A nanobody against a Chloroflexota response regulator

The binder covers a mostly helical patch on a response regulator transcription factor from a Chloroflexota bacterium, where leucine side chains lie among charged and polar ones. The target sequence may represent just one domain of the protein.

Target: MEPVTVLIVDDCPAARDGIRSILKTHADIRVVGEAEDALSGLEQALRLKPRIVLMDFQMPGTDVAEATRLVKESSPGTKVLGMLVHSAHIAPALAAGADGYLMKDAGRRELCRKILETAGGF

Starting nanobody: QVQLVETGGGLVQAGGSLRLSCAASGRSISRYSMAWFRQAPGTEREFVALIFPEDAAIYADSVKGRFVISRDNDKNMAYLQMNSLKSEDTAIYYCGARDYRILSGVKKAGGYLYWGQGTQVTVSS

Predicted complex (target, then binder):
């Protein structure tokens, strides 16, 4: 029974800290890396092959949609969960190949539940 | 700005191995994604492999598990180790470079501004 491995990709340090703090309380989830932009997130996803990438779709100055496409094409066992602030980003995230999404203001239980559901473990 | 020169091509029997090198000059490759493409007669340049500045790599499905792309930023070199070669791998192989920050078009020849002149790889049965 191995924990679901998670890579956190978000340019905001406070957001990454908050997500990590939530996930560390759940025995079935393990954070294996963090990235502050889409390129670093892509490179880490290809190296670490996490089960889940939490991808912030509002990162400025980066091409998150292309990074998501490349993750899905090059690491097909990796699921991408889009972290969104505005519902306008839902369709672009899904069109880029995200396997699901979560609004960033969702509570701690919803985040953990969505990760496990997206990984196919619930 | 970046000049690329491929070496290491040649004739090899099916099942054999070959290692291609791409020497860069003019600028450090540390800020470039490096790629290999190939072109058989009568076809367009086909994506083979790409390596990002921190060594993450992407491969075409036809070469996964057989080819390994690598880079040495200190020597300003990129490499393609080709194992288990097949007759279908016969082509001119080109080294290309692009700005590491641009992700659209990484598997398309049109997304690359800098190219070497190519090196011939011929796989005989």
């Amino acid at each position: 029974m191995e924990p679901v491995t998670v890579l956190i990709v978000d340019d905001c340090p406070a957001a990454r800290d908050g997500i990590r703090s939530i996930l560390k309380t759940h025995a079935d989830i393990r954070v294996v890396g963090e990235a502050e932009d889409a390129l670093s997130g892509l490179e880490q996803a290809l190296r670490l092959k996490p089960r889940i990438v939490l991808m912030d779709f509002q990162m400025p100055g980066t091409d998150v949609a292309e990074a998501t496409r490349l993750v899905k094409e090059s690491s097909p066992g990796t699921k991408v969960l889009g972290m969104l602030v505005h519902s306008a980003h839902i369709a672009p995230a899904l069109a880029a190949g995200a396997d699901g999404y979560l609004m960033k203001d969702a509570g701690r239980r919803e985040l953990c539940r969505k990760i496990l559901e997206t990984a196919g473990g619930f | 700005q970046v000049q690329l020169v491929e070496t290491g091509g040649g004739l090899v029997q099916a099942g054999g191995s070959l290692r291609l090198s791409c020497a860069a000059s003019g600028r450090s490759i540390s800020r470039y994604s490096m790629a290999w493409f190939r072109q058989a007669p009568g076809t367009e340049r086909e994506f083979v492999a790409l390596i990002f500045p921190e060594d993450a790599a992407i491969y075409a499905d036809s070469v996964k598990g057989r080819f390994v792309i690598s880079r040495d930023n200190d020597k300003n070199m990129a490499y393609l180790q080709m194992n288990s070669l097949k007759s279908e791998d016969t082509a001119i192989y080109y080294c290309g470079a692009r700005d590491y920050r641009i992700l659209s078009g990484v598997k398309k020849a049109g997304g690359y501004l800098y190219w070497g002149q190519g090196t011939q790889v011929t796989v005989s049965s």

Residues are numbered sequentially along each chain, without an antibody numbering scheme. All structures and effects here are computed rather than measured, and each outcome comes from comparing predicted interfaces.

Two nanobody loops meet the patch. CDR2 lies against the target's Leu39, Leu42, Glu43, Leu46 and Ser74, while CDR3 shares the first two leucines and extends to Glu66, Ala67, Leu70 and Glu73. The starting design is the running best to begin with.

The first variant swaps Ser104 to Arg in CDR3, where the serine rests against the target's Glu66. It ranks about level with the start and is not kept. The arginine forms a salt bridge with Asp63 in a target loop but gives up the Glu66 contact, so the two effects may cancel.

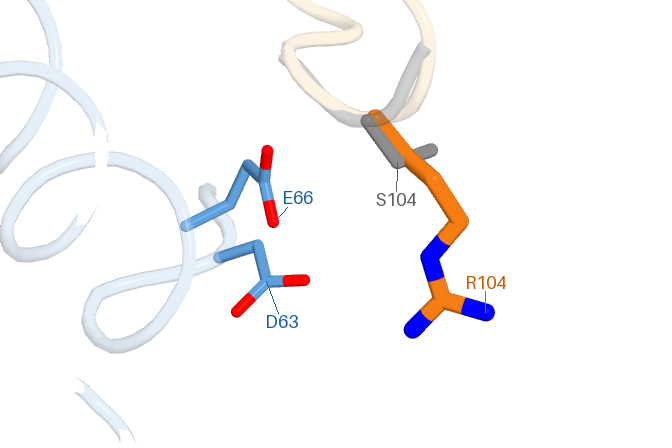
Ser104 to Arg near the target's Asp63 and Glu66, with the old side chain gray, the new one orange and target residues blue. These views use one predicted model apiece and draw its polar contacts as dashes; only those that persist from model to model count as bonds in the text.

Next door, the binder's Leu103 sits among the target's Leu42, Glu66 and Ala67. Swapping Leu103 to Met ranks far lower, and the nanobody can no longer be placed with confidence. Methionine is also hydrophobic, so the site probably depends on leucine's branched shape.

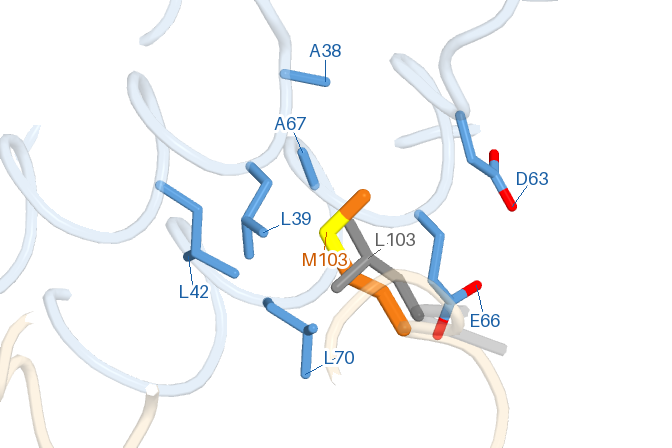
Leu103 to Met, with target residues including Leu42, Glu66 and Ala67.

In CDR2, Ile58 to Gln replaces a side chain that touches the target's Leu46 and Ser74. The calculation strongly disfavors it and finds no reliable pose. A polar amide is presumably a poor cover for Leu46.

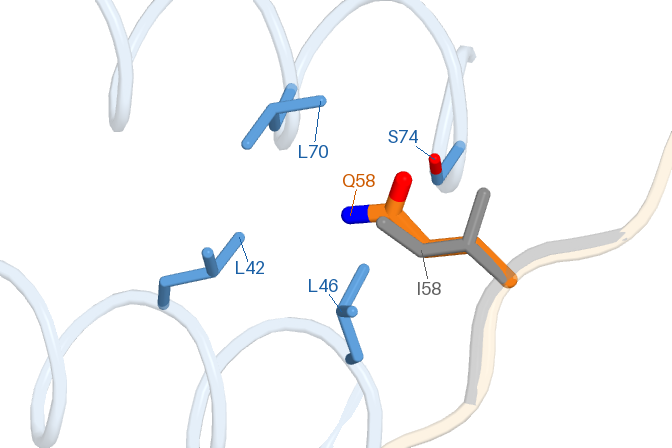
Ile58 to Gln, overlaid on the earlier design's pose, with the target's Leu42, Leu46, Leu70 and Ser74.

The binder's Phe52 spreads its ring across the target's Leu39, Leu42 and Glu43. With Phe52 to Val, the design ranks far lower and its placement becomes uncertain. Valine is likely too short to span the same surface.

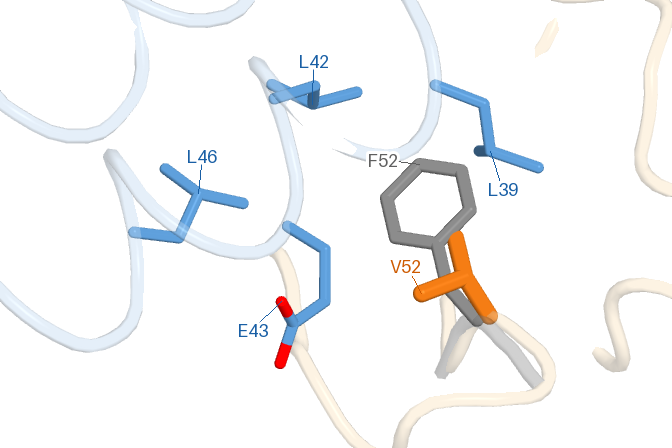
Phe52 to Val beside the target's Leu39, Leu42, Glu43 and Leu46.

Phe52 to Tyr adds a hydroxyl to the ring covering those three residues. This also ranks far lower, without a trustworthy pose. Together, the two swaps suggest a snug, nonpolar site that needs the ring but has little room for a polar tip.

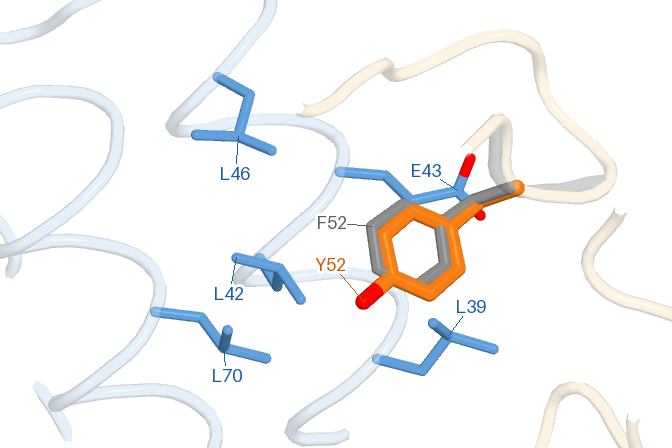
Phe52 to Tyr among the target's Leu39, Leu42, Glu43, Leu46 and Leu70.

Another variant combines Phe52 to Tyr, Asp55 to Val and Lys107 to Tyr. Besides the phenylalanine's contacts, this involves an aspartate that only grazes the target's Glu43 and a lysine that forms a salt bridge with its Glu73. The combination is heavily disfavored, and no dependable pose emerges. Tyr52 alone does as much, so we learn little about the other two swaps.

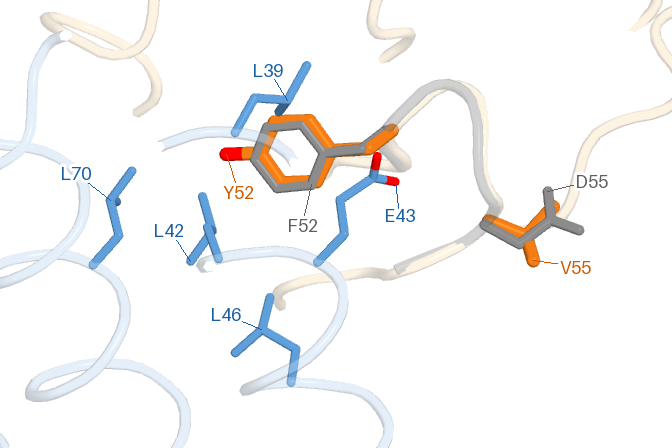
Phe52 to Tyr and Asp55 to Val, with target residues including Leu39, Leu42 and Glu43.

The binder's Glu54 leans on the target's Glu43 and shares a backbone hydrogen bond with it. Glu54 to Arg ranks higher and becomes the running best. The arginine still lies against Glu43 and now makes a salt bridge with it, although the backbone hydrogen bonds from positions 54 and 56 drop out. Replacing a like charge with an opposite one is the likely benefit.

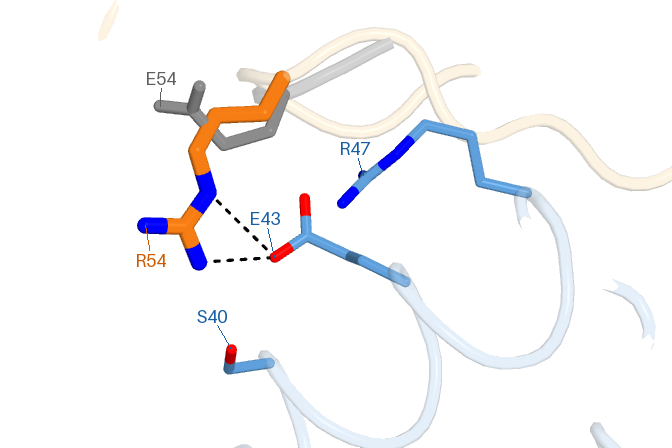
Glu54 to Arg near the target's Ser40, Glu43 and Arg47.

On that background comes Tyr100 to Lys, at a CDR3 position touching the target's Leu39. The calculation favors it, and it is carried forward. Lysine keeps the Leu39 contact, presumably through its hydrocarbon stem. In CDR2, Pro53 now reaches Leu39 too, and the backbones of Asp55 and Ala56 hydrogen-bond to Glu43. The slimmer side chain may let that loop settle more closely.

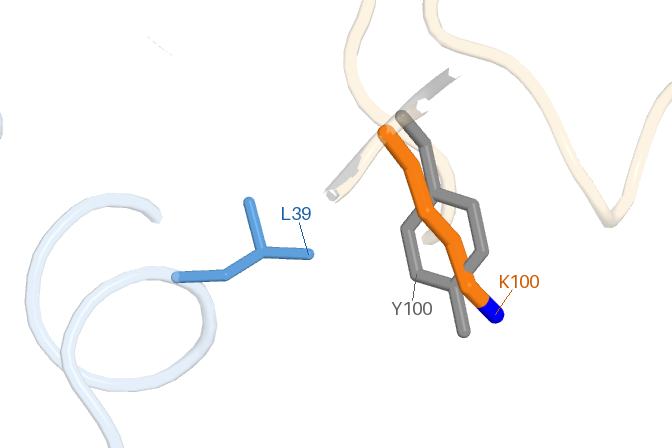
Tyr100 to Lys against the target's Leu39.

The next variant makes three swaps: Arg54 to Ala, Asp55 to Gly and Ser104 to Arg. In the running best, Arg54 rests on the target's Glu43, now without the salt bridge; positions 54 and 55 both hydrogen-bond to Glu43 through the backbone, and Ser104 touches Glu66. The trio ranks higher, and all three are kept. Ala54 and Gly55 preserve the backbone bonds, while Arg104 pairs with the target's Asp63 but comes close to the like-charged Arg69. Small residues and one less acid near Glu43 may suit CDR2, but no single swap can take the credit, and Arg104 alone made no real difference earlier.

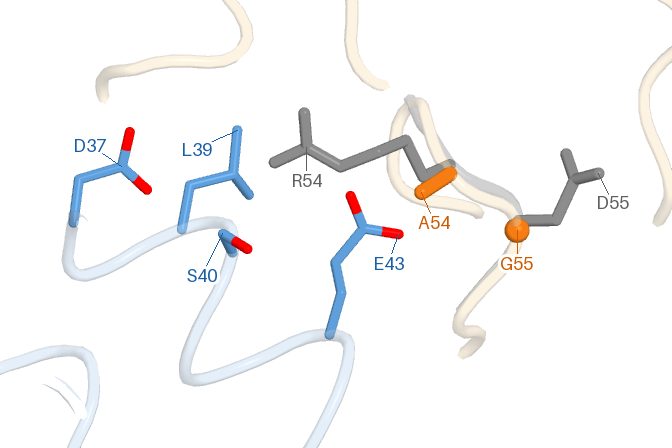
Arg54 to Ala and Asp55 to Gly, with the target's Asp37, Leu39, Ser40 and Glu43.

Ala54 to Val enlarges a residue that meets the target's Glu43 only through its backbone. The variant ranks lower. Valine keeps the hydrogen bond and adds packing against Glu43, but the binder's Ile58 loses touch with Leu46, hinting that the branched side chain shifts the loop.

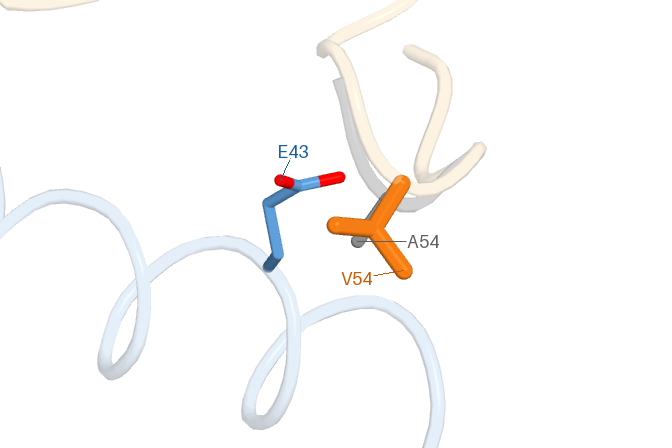
Ala54 to Val beside the target's Glu43.

The binder's Ala56 lies against the target's Glu43 and Leu46, with a backbone hydrogen bond to the former. Ala56 to Asn is disfavored. All those contacts survive, and the binder's Phe52 and Ile58 even add contacts with Leu46 and Ser74, respectively, so the contacts do not explain the drop. Partly burying an amide beside leucine is one possible cost.

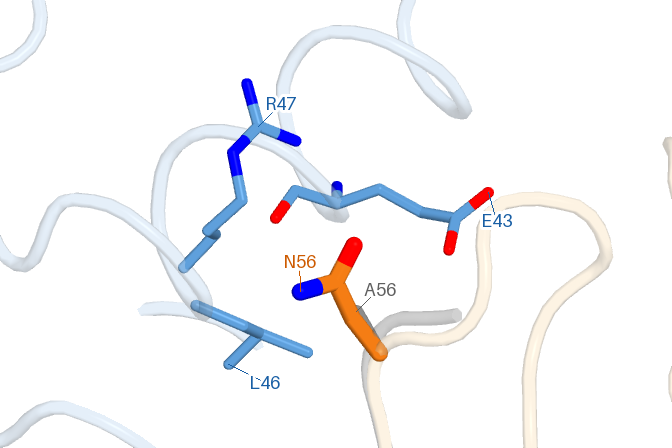
Ala56 to Asn near the target's Glu43, Leu46 and Arg47.

Ala54 to Ile returns to the alanine whose backbone bonds to the target's Glu43. It ranks below the running best. Like valine, isoleucine keeps that bond and packs against Glu43, this time with no contact lost elsewhere. Since the much longer arginine was accommodated earlier, the trouble may be hydrophobic branching close to the backbone rather than size itself.

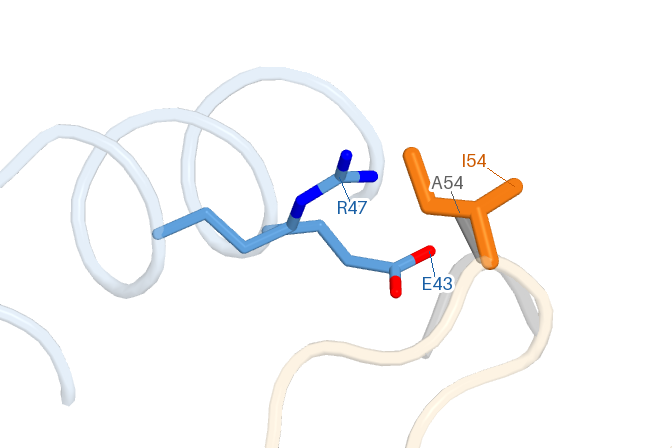
Ala54 to Ile with the target's Glu43 and Arg47.

Phe52 to Tyr, Lys100 to Arg and Arg104 to Ile are then made together. The old residues provide the ring over the target's Leu39, Leu42 and Glu43, another contact with Leu39, and the salt bridge to Asp63. The result ranks far lower. Tyr52 and Arg100 keep their predecessors' contacts, while Ile104 trades the salt bridge for packing on Glu66. Elsewhere, Ile58 parts from the target's Leu46, and Val106 from its Leu70. The tyrosine is a suspect, given its earlier showing, but the three effects cannot be separated.

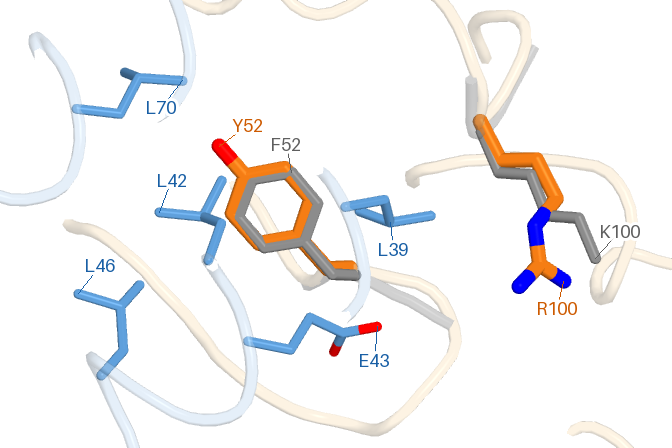
Phe52 to Tyr and Lys100 to Arg, with target residues including Leu39, Leu42 and Glu43.

Val106 to Leu lengthens the CDR3 side chain resting on the target's Leu70. The ranking is essentially unchanged, and valine stays. Leucine covers the same residue, and the binder's Arg104 picks up a contact with Glu66. Either aliphatic side chain seems adequate here.

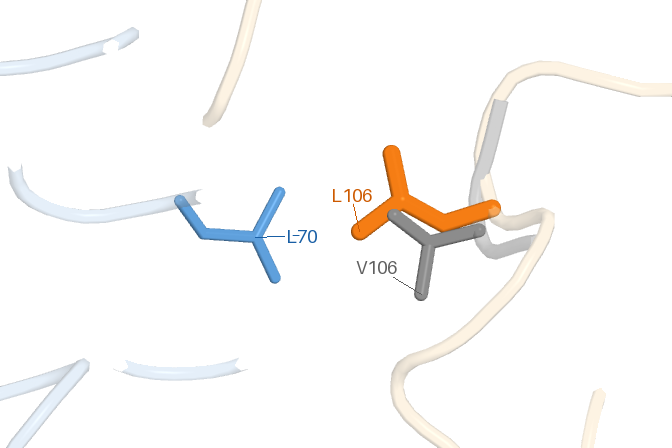
Val106 to Leu against the target's Leu70.

Leu103 to Gly removes the side chain nestled among the target's Leu42, Glu66 and Ala67. The calculation disfavors this by a wide margin and cannot settle on a pose. Glycine probably leaves the site empty and loosens CDR3, which, alongside the methionine result, points to a need for a closely fitting side chain.

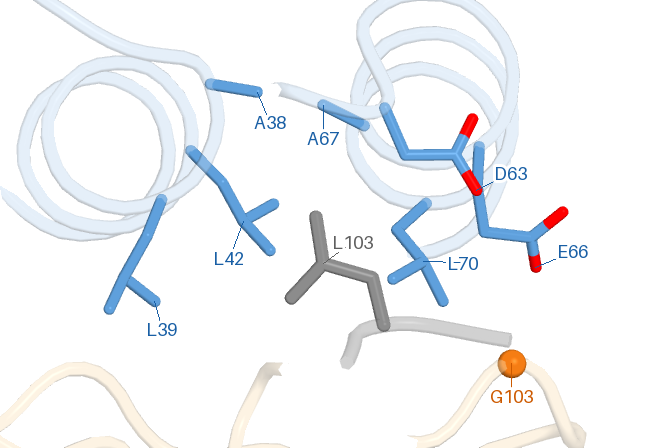
Leu103 to Gly, overlaid on the earlier design's pose, with target residues including Leu42, Glu66 and Ala67.

The best design overall carries Glu54 to Ala, Asp55 to Gly, Tyr100 to Lys and Ser104 to Arg. It ranks far higher than the start, and its interface is predicted with confidence.

Final nanobody: QVQLVETGGGLVQAGGSLRLSCAASGRSISRYSMAWFRQAPGTEREFVALIFPAGAAIYADSVKGRFVISRDNDKNMAYLQMNSLKSEDTAIYYCGARDKRILRGVKKAGGYLYWGQGTQVTVSS

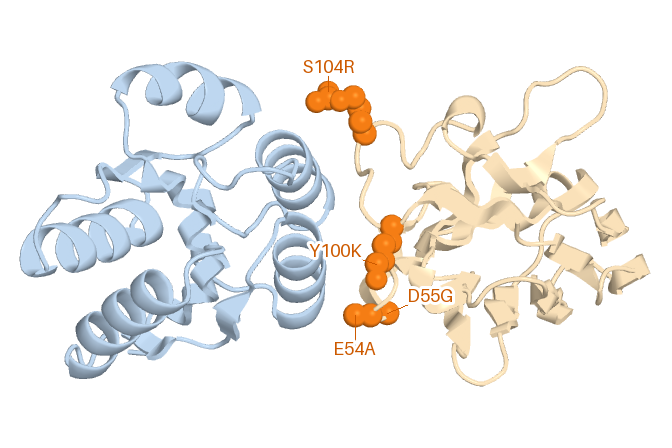
The final complex, with the target pale blue, the binder pale orange and side chains that differ from the start as orange spheres.

For this target, the predictions favor a closely fitted hydrophobic center: the binder's Phe52 across Leu39 and Leu42, its Leu103 among Leu42, Glu66 and Ala67, and its Ile58 on Leu46. Valine or leucine serves at binder position 106, over Leu70, and lysine is preferred to tyrosine at 100, beside Leu39. Around the target's Glu43, the favored arrangement is a compact Ala54, Gly55 and Ala56 that hydrogen-bonds through its backbone. The binder's Arg104 and Lys107 meet Asp63 and Glu73, though neither salt bridge is shown to help on its own. The predictions argue against shrinking or reshaping Phe52 and Leu103, adding polar groups at 52, 56 or 58, and placing glutamate, valine or isoleucine at 54.